Client: My target is a HEPN domain-containing protein from Eubacteriales: MEENSYFAFAERDYQFFSRVREAGFSGEALAALGQNICERYLKHIVDIHAEPGDEPGTLKKESVLRTHSLHRLIRYLKEELALEIPAQTEKILKRIDIFSIATTEPGDDSFIPSEEDIEDAWEAVLQTRRFVGNVIRAMERT

The starting design is a 66-residue minibinder: SYREFLLDENQIEEADLKDQISILEEMLEKAKKKGDKKSEKAYQAQIKKVEKMLKKTQAKIAELKQ

Folding the sequences together gives this model.
Amino acid sequence: MEENSYFAFAERDYQFFSRVREAGFSGEALAALGQNICERYLKHIVDIHAEPGDEPGTLKKESVLRTHSLHRLIRYLKEELALEIPAQTEKILKRIDIFSIATTEPGDDSFIPSEEDIEDAWEAVLQTRRFVGNVIRAMERT
Amino acid sequence: SYREFLLDENQIEEADLKDQISILEEMLEKAKKKGDKKSEKAYQAQIKKVEKMLKKTQAKIAELKQ
């Protein structure tokens, strides 16, 4: 297994998230963790699937690998890689995308995740992990 | 050209920010129906933040089209 890949980073944090939940713990940091895990799973698809053949395509791939936006990653997968994302997976990913721009500093514009937000982050991780696994298996069969 | 690349990137961002506002408005409405005032305030603040980002992106698009 490649330890220095987006997939490996996502898998290690997924296992941590899973163990925290199995132990009955919760916390606001889990919302951001879930978004980050999903981001890395999607970036893994970009890493292994995208083969740009010109400078504009190379710039676009580099740009999307720098993003924290799940909206942008979903768009790239659909438009540049012609992948289909299950509708409910796309919906939950877009719902948790606010964690990529949320402020964690004290102030009037601070975002404090609810328990429902944390549950949505976990559900997004599960669905995204399933989706990425399906993409990897499909690529191995060709 | 690099200018065409930047224009495309900003047009993509504009579309994504508009979609994000729509989703935040749905989450805000759910919070209102549940009487969850804390979440309601939080989603309202995030909508304003994304609206500011959208206006900046639209201004950049206009500049790049000149």

What does the site look like?

Consultant: The structures and outcomes here are all computed, and none has experimental confirmation. The binder's first helix runs past the target's L59 and a largely basic stretch that includes K60, H71, R72, R75, K94 and R95. Its second helix meets the target's I98, I101 and D117, and a loop carrying T103, D109, F111 and I112. This design is our first reference, and each variant is built on the reference of the moment.

Client: Is the Q20→E/M27→N variant predicted to retain less affinity than the reference?

Consultant: Yes, far less, so it is dropped. In the first helix, E20 still rests on the target's H71 but brings a negative charge near its D97. N27 only grazes the target's R95, where methionine packs. Repulsion and lost packing may both contribute.

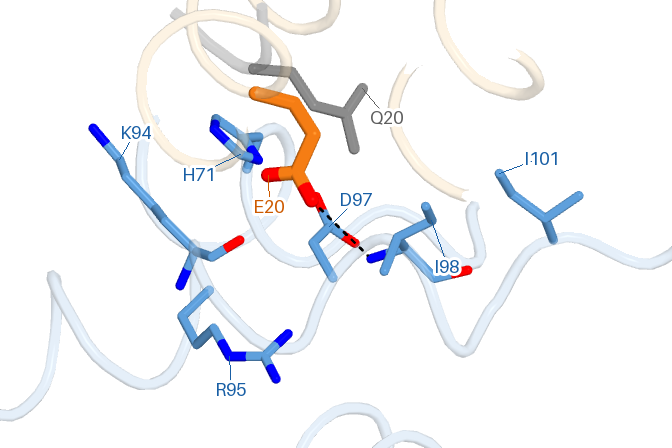
Q20→E, with the old side chain gray, the new one orange, and target residues including H71 and D97 blue. These views use one predicted model apiece and draw its polar contacts as dashes; the text goes by what most predictions agree on, which may be fewer bonds.

Client: Is D16→R/I23→D/S39→Q/Y43→Q expected to be worse at binding?

Consultant: Yes, far worse, with no reliable placement on the target. In the reference, D16 pairs with the target's R75, I23 lies against its K94, and Y43 hydrogen-bonds to its D117. Arginine facing arginine is a plausible problem, but the substitutions cannot be separated.

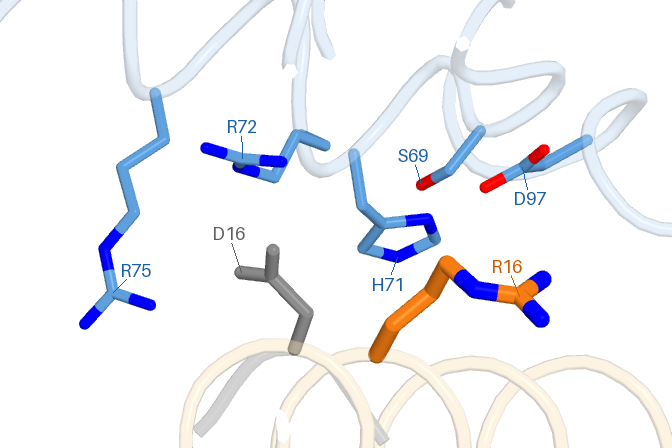
D16→R with the target's H71, R72 and R75.

Client: Does E13→D/K38→Q sacrifice predicted binding strength?

Consultant: No, predicted strength improves, and this becomes the reference. In the first helix, E13 has no steady partner, whereas the shorter D13 forms a salt bridge with the target's R72. In the second, Q38 packs against the target's I112 just as lysine does. The bridge may explain the gain, though neither substitution is tested alone.

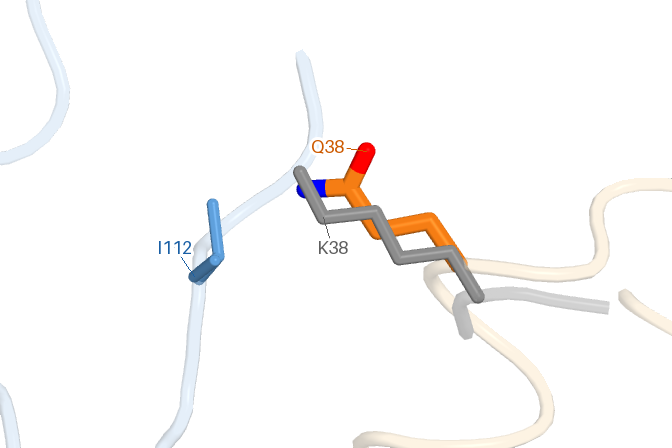
K38→Q beside the target's I112.

Client: What is the expected binding outcome of E9→F/D19→Y?

Consultant: Likely severely impaired, with no dependable bound structure. In the reference, E9 engages the target's S63 and R72, and D19 its H71 and K94. Aromatic rings cannot replace those salt bridges, which probably matters on so basic a surface.

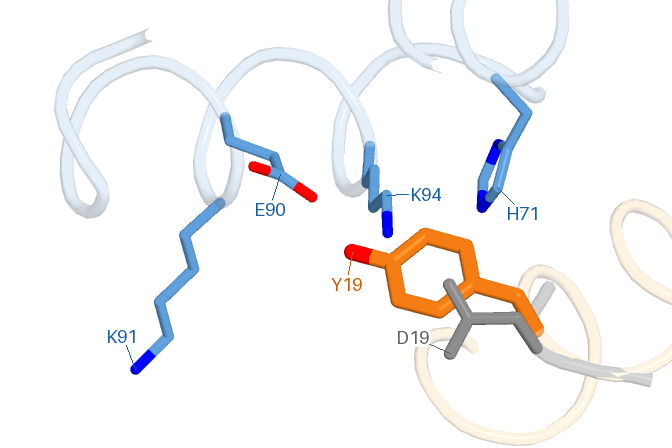
D19→Y laid onto the earlier design's pose, with the target's H71 and K94.

Client: Were the binder to carry F5→W/Q38→I, how would it fare?

Consultant: Likely far worse than the reference. F5, early in the first helix, lies against the target's L59 and K60, and Q38 against its I112. Neither replacement keeps a steady contact, so extra bulk or hydrophobicity does not ensure packing.

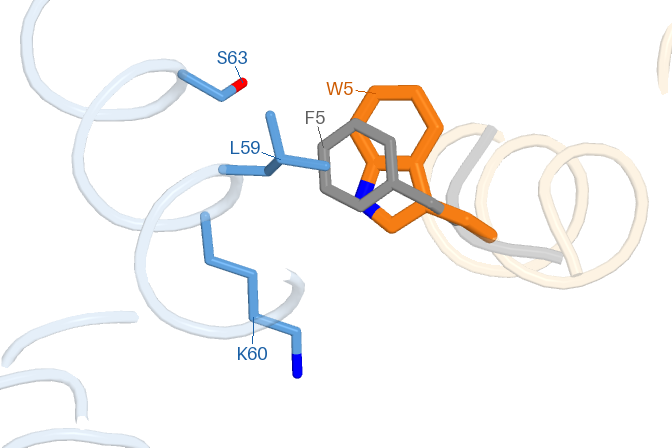
F5→W with the target's L59, K60 and S63.

Client: What does I23→V/D36→E do to modelled affinity?

Consultant: Nothing meaningful, so the reference stays. V23 keeps the packing against the target's K94 and adds its R95. E36, in the binder's loop, comes near the like-charged target residue E116, so the effects may cancel. The binder's D13 also loses its salt bridge, suggesting that the bridge is not essential.

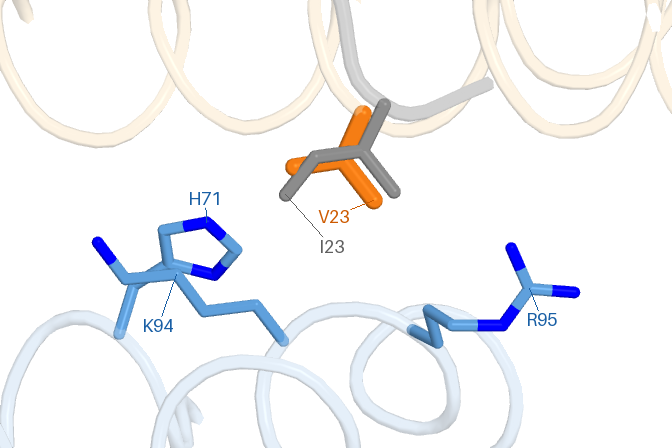
I23→V with the target's H71, K94 and R95.

Client: Does K30→Y/K49→Y retain less predicted affinity than the reference?

Consultant: Yes, it retains less. Position 30 has no steady contact either way. In the second helix, K49 hydrogen-bonds to the target's T103 and I101 backbone, while Y49 instead packs against its I98, I101 and D109. The binder's A42 and Y43 also leave the target's F111. The new packing seems a poor trade.

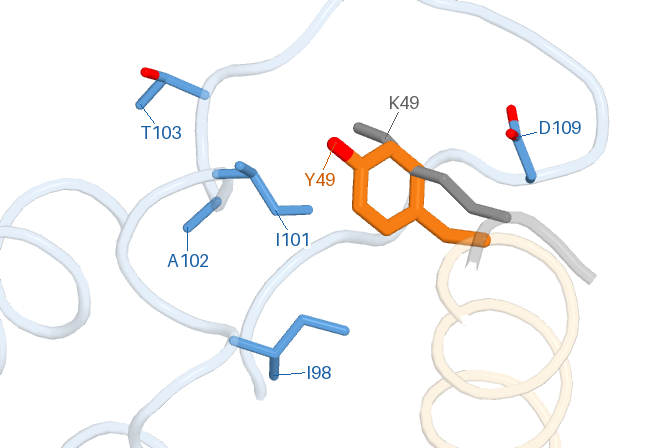
K49→Y with the target's I98, I101, T103 and D109.

Client: Is D16→N/M27→F/D36→Y/S39→L predicted to be worse at binding?

Consultant: Yes, far worse, and the binder shifts on the target. N16 stays against the target's H71 but, being neutral, loses the salt bridge to its R75. F27 still meets the target's R95, L39 now touches its E116, and Y36 has no steady partner. The lost charge is one suspect among several.

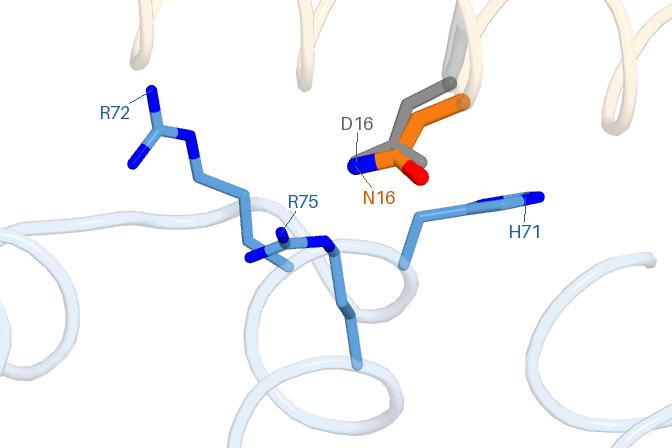
D16→N with the target's H71, R72 and R75.

Client: Does E9→N/K49→E sacrifice computed binding strength?

Consultant: Yes, a great deal. N9 has only a hydrogen bond to the target's R72, where glutamate makes a salt bridge and also reaches its S63. E49 loses both of lysine's hydrogen bonds, as expected when a carboxylate replaces a donor. Both helices thus give up polar contacts.

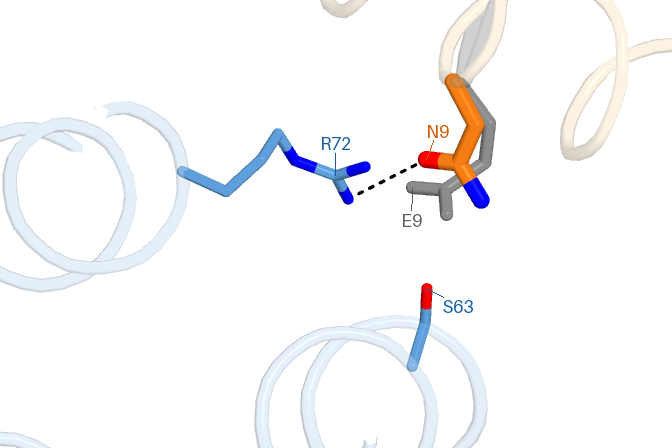
E9→N with the target's S63 and R72.

Client: What outcome is expected for F5→M/D16→W/D19→W/V50→K?

Consultant: Binding is likely much impaired, and the placement is too uncertain to read new contacts. Bulky tryptophans replace the acids that pair with the target's R75 and K94, which could be costly, although the other substitutions may contribute.

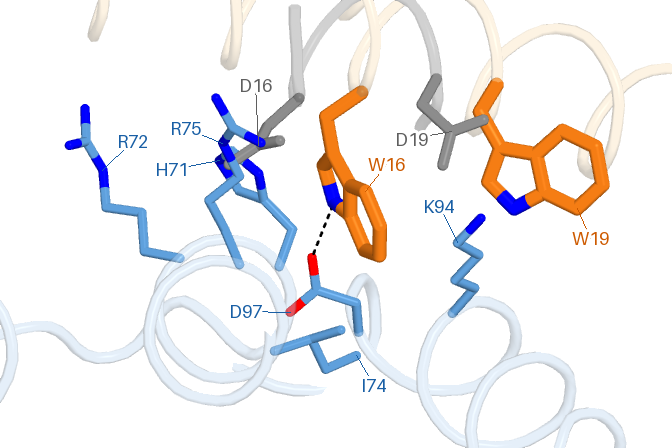
D16→W/D19→W with the target's H71, R72, R75 and K94.

Client: How would a binder carrying I12→F/V50→L fare?

Consultant: Likely far worse than the reference. In the first helix, I12 packs against the target's R72 and R75; F12 keeps only R75, adding a backbone hydrogen bond to it. L50 loses valine's faint touch on the target's I101. The binder's Y43, Q46 and K49 each lose a contact too, so the trouble may lie in the second helix.

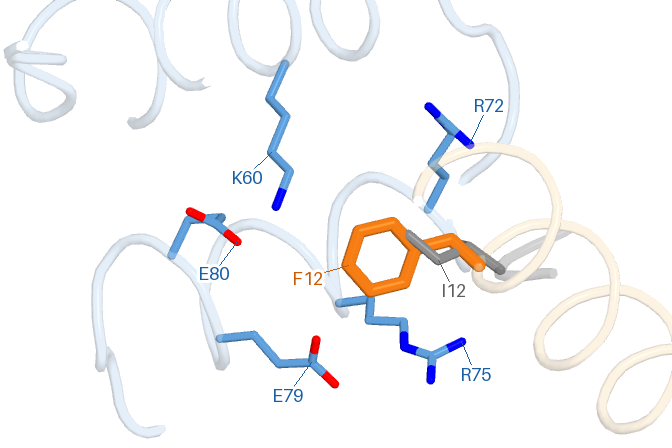
I12→F with the target's R72, R75 and E79.

Client: What does F5→M/D13→E/D16→N/D19→E do to predicted affinity?

Consultant: It lowers it sharply. M5 keeps the target's L59 but not its K60, and E13 and N16 lose the salt bridges to its R72 and R75. The binder's E9 loses its bridge as well. E19 preserves aspartate's contacts, so weaker pairing with the arginines is a likelier cause.

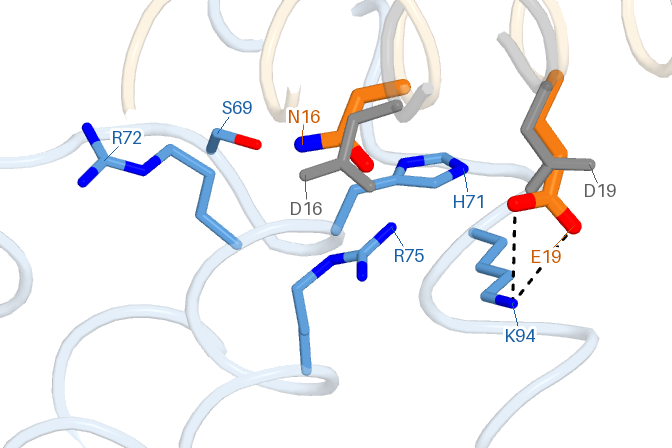
D16→N/D19→E with the target's H71, R72, R75 and K94.

Client: Is I23→M/Y43→F expected to retain less affinity?

Consultant: Yes, far less, and no trustworthy pose emerges. Phenylalanine lacks the hydroxyl through which Y43 can bond to the target's D117, while methionine changes the shape resting on its K94. Either could be responsible.

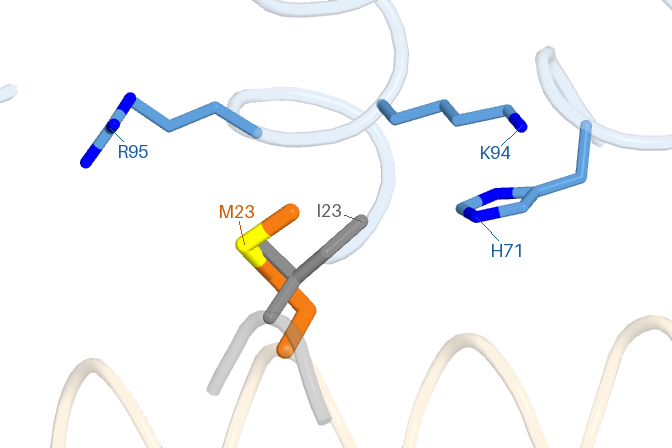
I23→M with the target's H71, K94 and R95.

Client: Is D13→A/A42→L modelled as worse at binding?

Consultant: Yes, far worse. A13 cannot pair with the target's R72, and L42 leans on its I112 instead of F111. The binder's Q20, Y43 and K49 also lose contacts. Since I23→V/D36→E sheds the same salt bridge at no net cost, crowding by leucine is a reasonable suspicion.

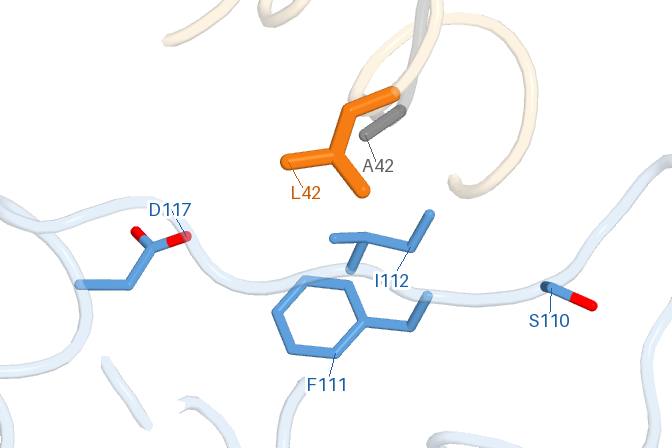
A42→L with the target's F111, I112 and D117.

Client: Does F5→I/I12→M sacrifice predicted strength?

Consultant: Yes, it does. I5 loses the ring's packing against the target's L59 and K60, and M12 holds its R75 but not R72. The binder's Q20 gains a hydrogen bond to the target's D97, apparently too little to compensate.

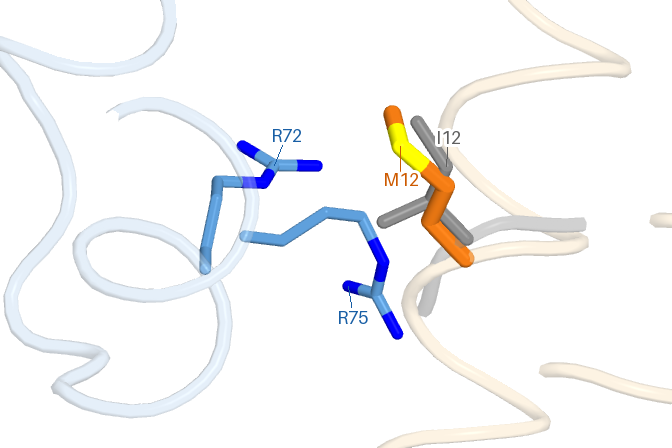
I12→M with the target's R72 and R75.

Client: What is the expected outcome of I12→Y/A42→S/V50→A/K55→A?

Consultant: Binding is likely improved, and this becomes the reference. S42 trades alanine's packing on the target's F111 for a hydrogen bond to its I112 backbone. Y12 packs against the target's R75 alone, while A50 and A55 make no steady contact. The binder's Q20 and Q46 gain hydrogen bonds to the target's D97 and T103 backbone, respectively, though its own D19 loses a salt bridge. The added hydrogen bonds may drive the gain, but no single substitution can take the credit.

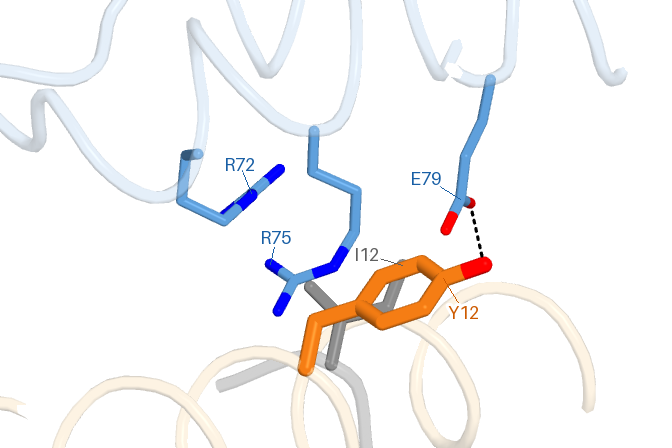
I12→Y with the target's R72, R75 and E79.

Client: Were the binder to carry D8→E/M27→L, how would it fare?

Consultant: Likely on par with the reference, which stays. D8 has no steady contact in this reference, and the longer E8 reaches the target's K60 for a salt bridge. L27 keeps methionine's packing on the target's R95 but not its E116. Gain and loss may offset each other.

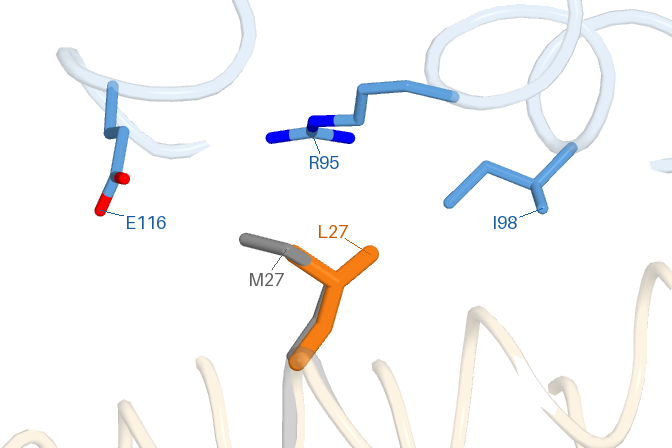
M27→L with the target's R95, I98 and E116.

Client: Which design comes out best overall?

Consultant: The one carrying I12→Y/E13→D/K38→Q/A42→S/V50→A/K55→A, predicted to bind better than the start and with a confidently modelled interface: SYREFLLDENQYDEADLKDQISILEEMLEKAKKKGDKQSEKSYQAQIKKAEKMLAKTQAKIAELKQ

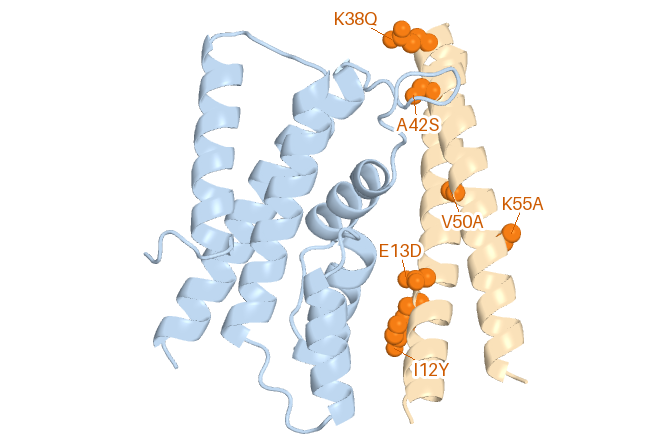
The whole final complex, with the target pale blue, the binder pale orange, and side chains that differ from the start as orange spheres.

Client: So what does this target want from a binder?

Consultant: The predictions favor an acidic first helix, with E9 and D13 facing the target's R72, D16 its R75, and D19 its H71. Around those, they favor phenylalanine at binder position 5 against the target's L59 and K60, isoleucine or valine at 23 against its K94, and methionine or leucine at 27 against its R95. Isoleucine or tyrosine at 12 can cover the target's R75.

On the second helix, they favor hydrogen-bond donors: a small S42 to the target's I112 backbone, Y43 to its D117, Q46 to its T103 and D109 backbones, and K49 to its I101 backbone and T103. The binder's Y43 and Q46 also pack against the target's F111.

They disfavor variants that remove the binder's acids at 9, 16 or 19, put an acid at 20 beside the target's D97, add bulk like leucine's at 42, or replace the binder's F5, Y43 or K49. Because every variant combines substitutions, each of these preferences remains an inference.